# An antibody interface on the lysine-bearing helix of RlpA

A lysine on a short helix is the most distinctive residue of this site, reaching between the two antibody chains to meet both. It belongs to RlpA, a probable endolytic peptidoglycan transglycosylase from a Marinimicrobia bacterium.

Target sequence: MVYKGISSYYGPKFHGKLTANGEIFDMYGVTAAHKEFPFNTVTRVTNENNGKSLIIRINDRGPYVGDRILDCSFGAAKKLGFVSEGTAPVKIEILEWGDGEYMHHD

Starting antibody Fv: VH: EVKLLESGGGLVQPGGSQKLSCAASGFTFSKEWMSWVRQAPGKGLEWIGEIKHDGSKTNYTPSLKDKFIISRDNAKNTLYLQMSKVRSEDTALYYCAREGMGFMDYWGQGTTLTVSS VL: DIVMTQAAFSNPVTLGTSASISCRSSKSFSDEEDPTDMYWYLQKPGQSPQLLIYQLSNRYSGVPDRFSSSGSGTDFTLRISRVEAEDVGVYYCAQATIKTYTFGGGTKLEIK

The predicted pose of the binder on its target:
Amino acid sequence: MVYKGISSYYGPKFHGKLTANGEIFDMYGVTAAHKEFPFNTVTRVTNENNGKSLIIRINDRGPYVGDRILDCSFGAAKKLGFVSEGTAPVKIEILEWGDGEYMHHD
Amino acid sequence: EVKLLESGGGLVQPGGSQKLSCAASGFTFSKEWMSWVRQAPGKGLEWIGEIKHDGSKTNYTPSLKDKFIISRDNAKNTLYLQMSKVRSEDTALYYCAREGMGFMDYWGQGTTLTVSS
Amino acid sequence: DIVMTQAAFSNPVTLGTSASISCRSSKSFSDEEDPTDMYWYLQKPGQSPQLLIYQLSNRYSGVPDRFSSSGSGTDFTLRISRVEAEDVGVYYCAQATIKTYTFGGGTKLEIK
């Protein structure tokens, strides 16, 4: 239930676009992408460089390129203190596995 | 496979109006933001603007915002670019592009608009 | 109001050698109040542009690992190791904000 890897964060052009679970992405909110976690999984994410932690809900898929484990919103990266670095080593603790539910359906 | 096909170019007279189309297939058009980009002969790329997946919001390059209107018809999987009062400097190849994950990952082949002098 | 500056030409390169293409932006990549993103596009002769790099340094799907990109602040570089004949074309950097995309003027890569 504990995962470790490198996190990055979304660029500004994703703001207002649809996430993989059908939500409108709010870059100032607190959400993240993971390759495999069920949608709506609730995690505690810790920046291992500075010890800051944040509760983050998974609402998107990816990142698929490189060895990154998480891609969080800009707001989450700001609260975790790694915007200037662009990436950070993170620990991810699963608090509650998600239901996999899509929020916007066609 | 993703396909984008622009049309509606051709020869127009100065001061005229023109509407370009971009037909989309191979993806869920109504979930994607779309861009228009133009390229004058021998020149670089110029971003014109974009439209939100549901059509509710547009953004434009500030110097071009009064010249162009971007719209979409999600029932027809079609993106539009309306221009008014065209001038010779509007002569260009006009591309539509899908924005994907916030970057233009698929581009059409473009349609050429030529404004006669 | 972003201005992206590129030289119009790179020095012609010999096949199999490395090339670098520079780009300078009027807006810093690291602005925590108004975040931006950086891209590189290639337009091969007679073709539509294609995405090479997004988020400063990530290769788009299918882009060979001989393409790499780096930068900080306002200065950015695309590097191409082992240049091949198919790499000929014009390389555009681009920077985006929430509301805008801005392309550089393009740098033409030529083979000797």

HC and LC mark heavy- and light-chain residues, numbered sequentially along each chain, and unmarked residues belong to the target. The central lysine, K13, forms a salt bridge with HC E50 and lies against CDR-L3. All structures and changes in binding described here come from computation, and none is measured. Each round edits the parent sequence, meaning the best design so far, and is compared with it.

## CDR-L1 and the heavy-chain contacts

Round 1 makes the edit LC F29->Y, at a CDR-L1 position with no steady target contact. Predicted binding is stronger, and the edit is kept. The tyrosine makes no steady contact either, so the interface offers no direct explanation.

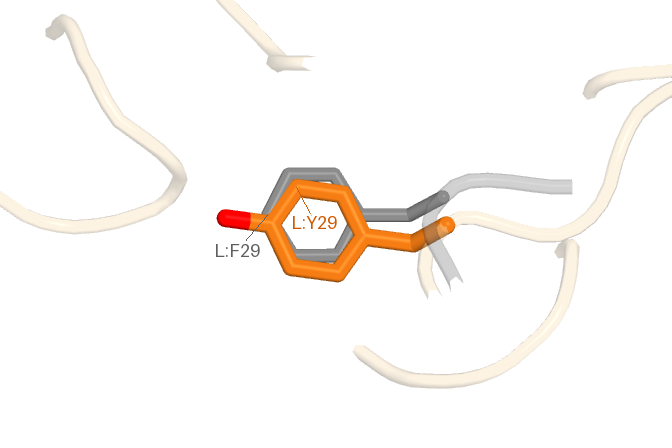
LC F29->Y, with no target residue close enough to draw; close-ups show old side chains in gray, new ones in orange and target residues in blue. Here and below, any dashes link polar atoms that lie close in one sampled model; the text follows the consensus of the predictions, so the two can differ.

Round 2 tests HC K31->R in CDR-H1, where the lysine rests against L18. The edit is predicted to be helpful and joins the parent sequence. Arginine retains L18 and also packs against and hydrogen-bonds to H104, probably because its guanidinium group offers more reach and more donors.

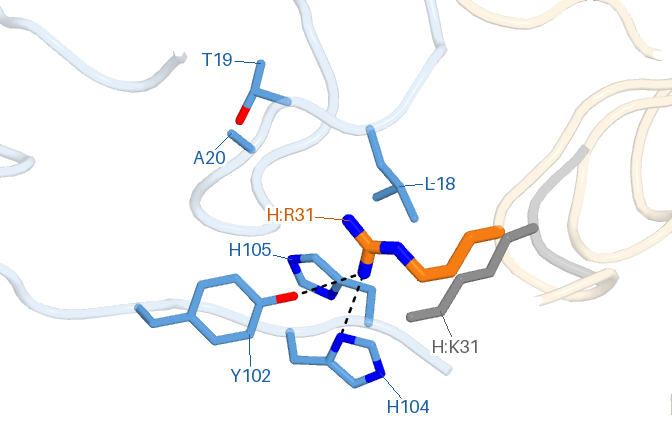
HC K31->R with L18, T19, A20, Y102, H104 and H105.

In round 3, HC M101->K replaces a CDR-H3 methionine lying against F14. Predicted binding strengthens, so the lysine stays. It also packs against F14, while LC N58 gains contact with V65. A positive charge near an aromatic ring can be favorable, though the contacts do not establish this as the cause.

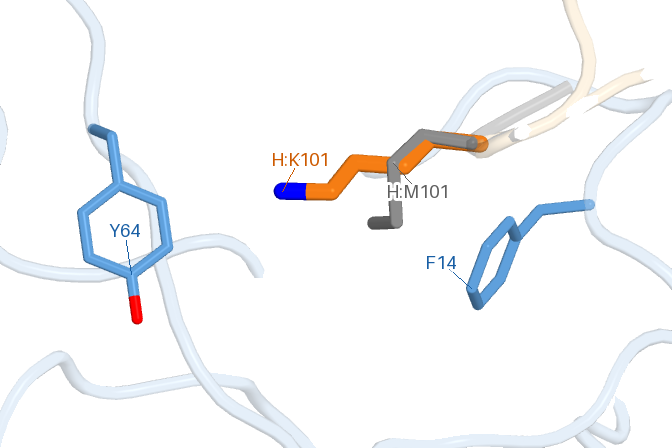
HC M101->K with F14 and Y64.

## Around S84, K17 and R68

Round 4 introduces LC S30->D, where the CDR-L1 serine only grazes S84. The edit is predicted to be harmless but brings no gain, and is set aside. Aspartate has no steady partner, suggesting that this position contributes little directly.

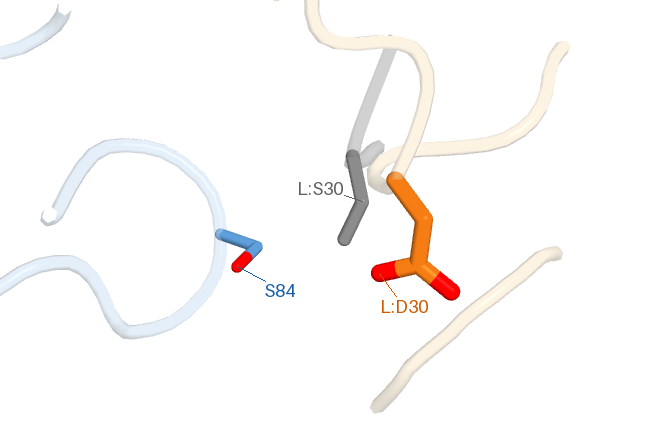
LC S30->D with S84.

Round 5 combines HC R31->M, HC E99->L and LC E32->P. The arginine contacts L18, the CDR-H3 glutamate forms a salt bridge with K17, and the CDR-L1 glutamate packs against V83 and hydrogen-bonds to S84. Predicted binding is much weaker, and all three edits are discarded. Methionine keeps L18, but leucine loses K17, and proline merely brushes F74, K78 and V83. LC N58 also loses V65 and R68, although LC T97 gains a backbone hydrogen bond to K13. The lost polar contacts are a plausible cause, but no single edit can be blamed.

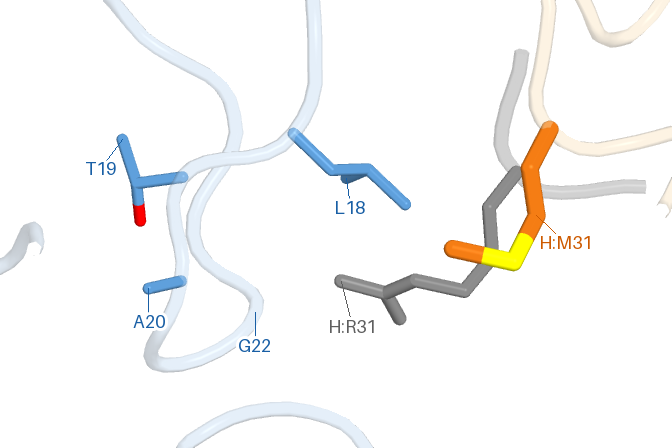
HC R31->M with L18, T19, A20 and G22.

In round 6, LC S57->T alters a CDR-L2 serine in marginal contact with R68. Predicted binding is essentially unchanged, and the serine remains. Threonine touches R68 just as lightly, so its extra methyl group apparently finds nothing to fill.

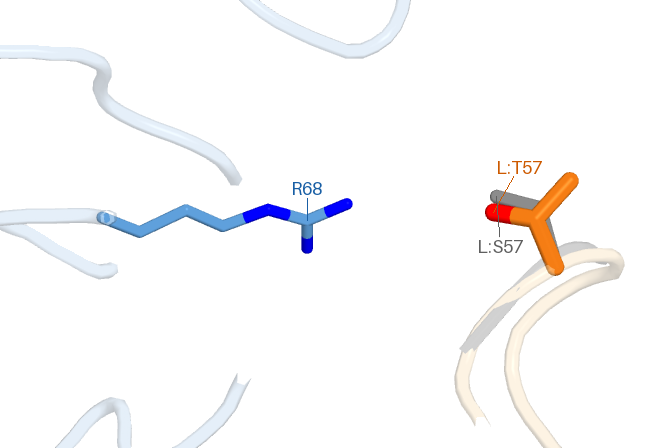
LC S57->T with R68.

Round 7 combines LC S30->D, LC E32->Y and LC K99->T. The serine grazes S84, the glutamate engages V83 and S84, and the CDR-L3 lysine just reaches K13. Together the edits are predicted to be helpful, and all are carried forward. Tyrosine gives up the hydrogen bond but packs against both V83 and S84, threonine still grazes K13, and aspartate has no steady contact. Broader packing or less positive charge beside K13 could explain the gain. Only the aspartate has been tested alone, with little effect, so the credit cannot be assigned.

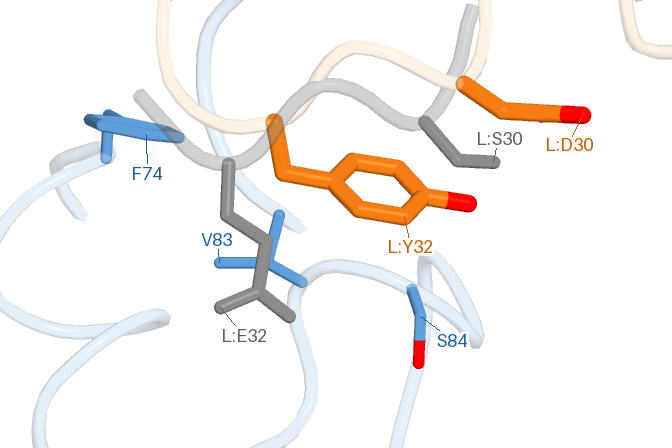
LC E32->Y and LC S30->D with F74, V83 and S84.

## The stretch from Y9 to T19

Round 8 tests HC G102->L, at a CDR-H3 glycine that lightly touches K13, F14 and K17. The edit is predicted to be harmful and is dropped. Leucine finds no steady contact, and its surroundings rearrange. HC F103 gains K13 as LC Y101 loses it, and HC R31 trades a hydrogen bond to the T19 backbone for one to target Y102. The loop may need glycine's small size or flexibility.

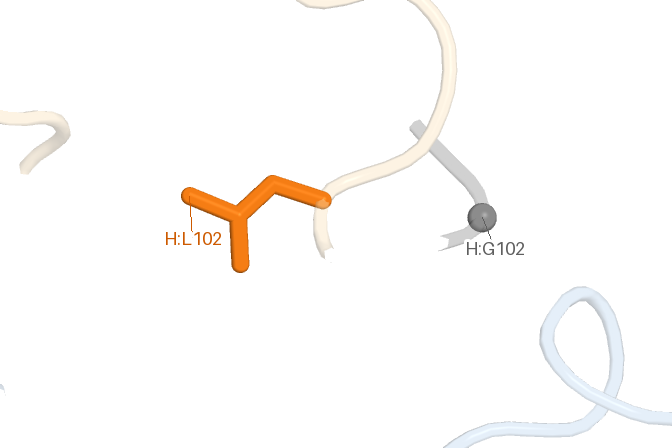
HC G102->L with the old binder laid onto the new pose and no target residue close enough to draw.

Round 9 makes HC R31->Q, replacing an arginine that packs against L18 and bonds to the T19 backbone. Predicted binding weakens, so arginine is retained. Glutamine preserves the packing but not the hydrogen bond, probably because it is shorter.

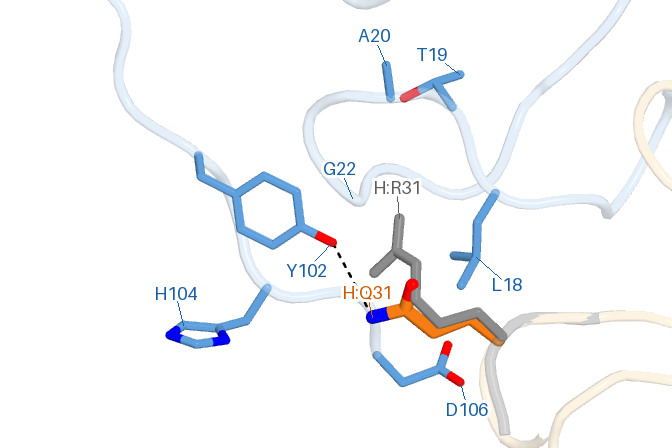
HC R31->Q with L18, T19, A20, G22, Y102, H104 and D106.

In round 10, LC Y39->F removes the hydroxyl from a CDR-L1 tyrosine at the fringe of K13. This is predicted to be harmless, with no benefit, and the parent sequence stands. Phenylalanine has no steady target contact, so that faint touch seems dispensable.

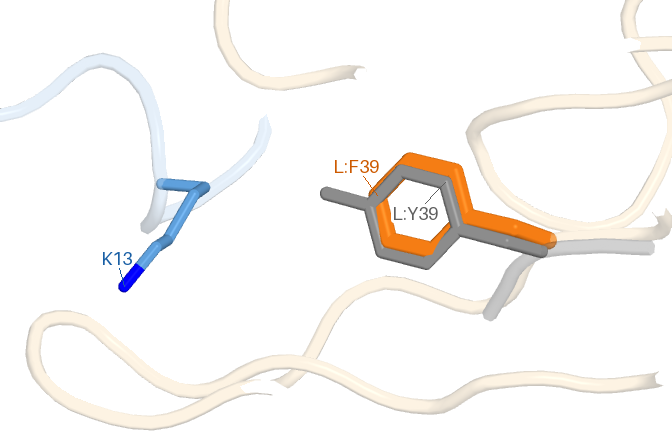
LC Y39->F with K13.

Round 11 introduces LC D37->N, where the CDR-L1 aspartate lies against G11 and P12. Predicted binding is far weaker, and the edit is rejected. Asparagine keeps P12 and bonds to the Y9 backbone, but the pose shifts. LC P35 gains M27, while HC R31 loses L18 and T19 and HC W33 loses its packing against G16. Since the two side chains are similar in size, the negative charge probably matters here, at the start of the helix bearing K13.

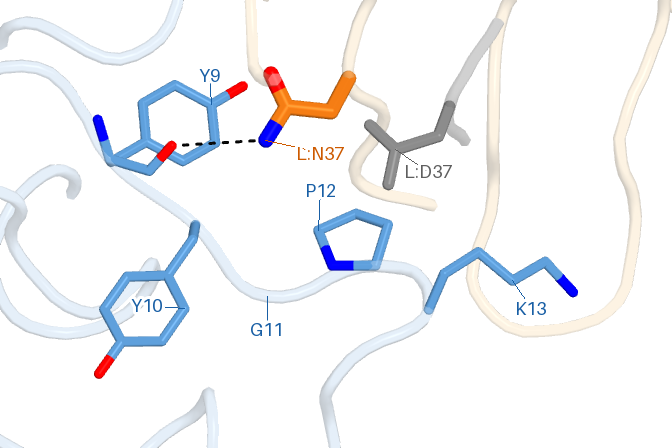
LC D37->N with Y9, Y10, G11, P12 and K13.

In round 12, HC E99->D shortens the acid that pairs with K17. The edit is predicted to be harmful, and glutamate stays. Aspartate scarcely reaches K17, and HC R31 loses its bond to T19. New contacts from LC P35 to P12 and from LC D37 to the K13 backbone do not compensate. The salt bridge seems to need length as well as charge.

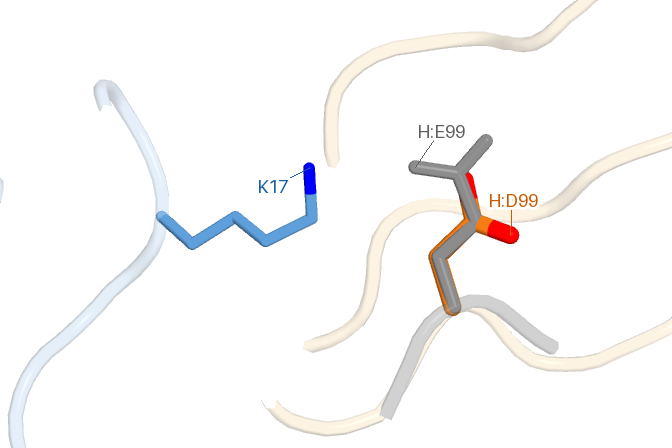
HC E99->D with K17.

## The light chain at F74, P12 and V65

Round 13 tests LC P35->N, at a CDR-L1 proline resting on F74. Predicted binding is much weaker, so the proline is kept. Asparagine actually touches more of the target, packing against P12, M27 and F74, although HC R31 loses its T19 bond. A polar amide probably suits this nonpolar patch poorly, and proline may also hold the loop in shape.

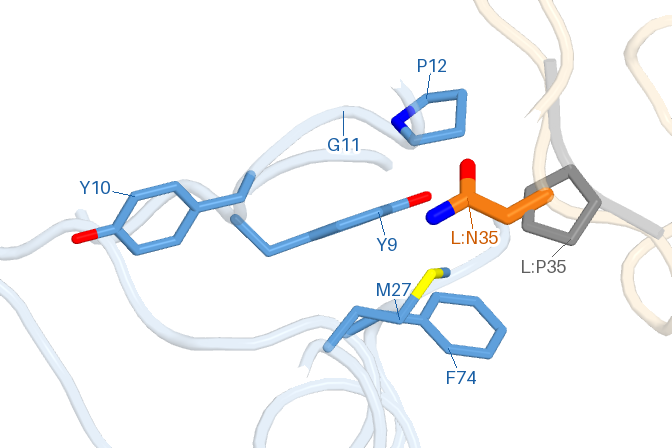
LC P35->N with Y9, Y10, G11, P12, M27 and F74.

Round 14 makes LC D37->Y, again replacing the aspartate against G11 and P12. The edit is predicted to be very harmful and is abandoned. The complex cannot be placed with confidence, so no new contacts can be described. Like asparagine, tyrosine lacks the charge, and its bulk may be a further problem.

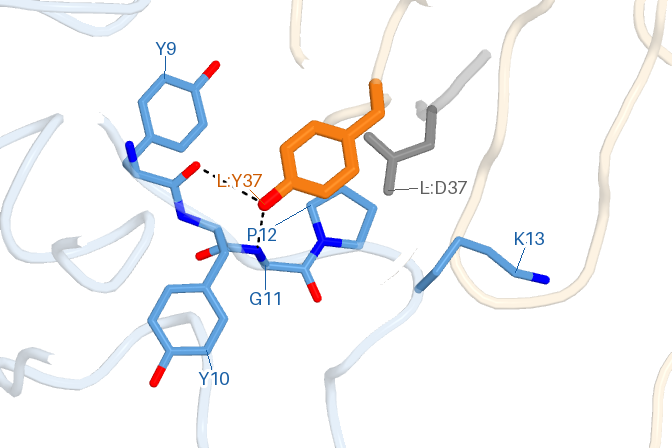
LC D37->Y with Y9, Y10, G11, P12 and K13.

In round 15, LC N58->Q lengthens a CDR-L2 residue that packs against V65 and hydrogen-bonds to R68. Predicted binding is weaker, and the parent sequence is unchanged. Glutamine loses V65 and only skims R68, though HC F103 gains K13. The extra methylene likely carries the amide out of position.

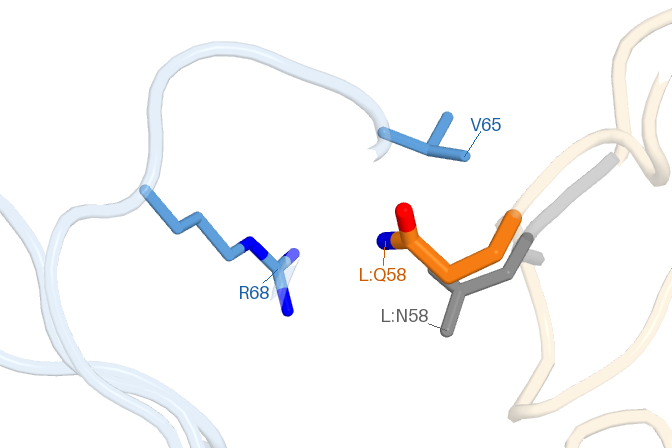
LC N58->Q with V65 and R68.

## The heavy chain at F14 and L18

Round 16 applies HC K101->M, restoring the starting residue where lysine packs against F14. The reversal is predicted to be strongly harmful, so lysine remains. Methionine still contacts F14, but LC Y101 loses K13. The preference agrees with round 3, although these contacts only partly explain it.

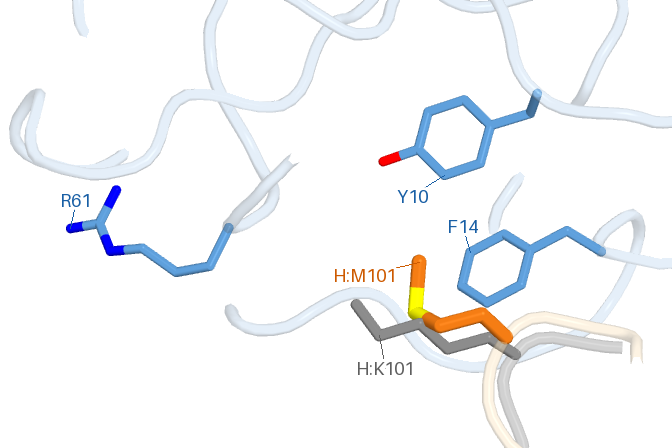
HC K101->M with Y10, F14 and R61.

Round 17 tests HC R31->S, removing the long side chain that engages L18 and the T19 backbone. Predicted binding is far weaker, and the edit is discarded. Serine loses the hydrogen bond and hardly touches L18. Together with the lysine and glutamine results, this suggests that both length and hydrogen bonding count here.

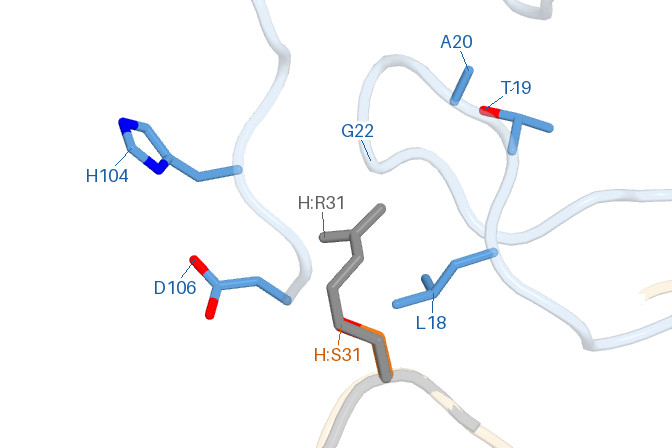
HC R31->S with L18, T19, A20, G22, H104 and D106.

## What the site asks of a binder

The best design is the one from round 7, carrying HC K31->R, HC M101->K, LC F29->Y, LC S30->D, LC E32->Y and LC K99->T. Its interface is modelled with confidence, and its predicted binding is far stronger than that of the starting antibody.

Final sequence: VH: EVKLLESGGGLVQPGGSQKLSCAASGFTFSREWMSWVRQAPGKGLEWIGEIKHDGSKTNYTPSLKDKFIISRDNAKNTLYLQMSKVRSEDTALYYCAREGKGFMDYWGQGTTLTVSS VL: DIVMTQAAFSNPVTLGTSASISCRSSKSYDDYEDPTDMYWYLQKPGQSPQLLIYQLSNRYSGVPDRFSSSGSGTDFTLRISRVEAEDVGVYYCAQATITTYTFGGGTKLEIK

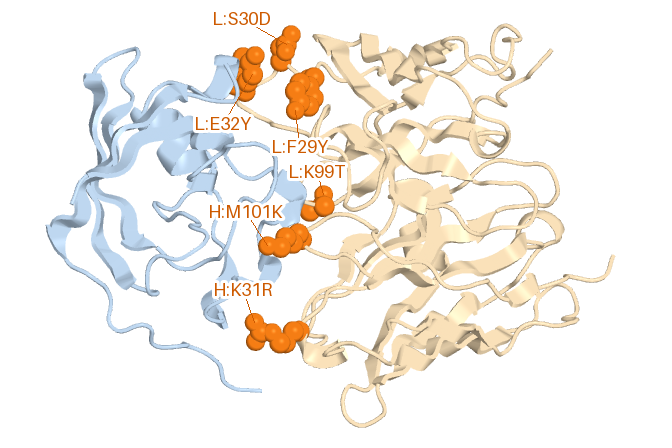
The whole final complex, with the target in pale blue, the binder in pale orange and side chains that differ from the start as orange spheres.

The predictions favor acids facing the target's lysines: HC E50 at K13, the full-length HC E99 at K17, and LC E33 at K78. K13 is further enclosed by LC A96, I98 and Y101, while HC W33 lies against G16 and K17. Of these binder residues only HC E99 is edited, so the roles of the others rest on the modelled structure.

Elsewhere, the predictions favor arginine at HC 31 for L18 and its polar neighbors, lysine at HC 101 against F14, and glycine at HC 102. On the light chain they favor aspartate at LC 37 beside G11 and P12, proline at LC 35 on F74, and asparagine at LC 58 for V65 and R68. Tyrosine is preferred at LC 29 for reasons the contacts leave open, and at LC 32 it is supported only as part of a combination. LC 30, 39 and 57 tolerate the modest edits tried.

The changes to avoid, by these predictions, are shortening HC R31 or HC E99, neutralizing LC D37 or HC K101, lengthening LC N58, adding bulk at HC G102, and putting a polar amide in place of LC P35.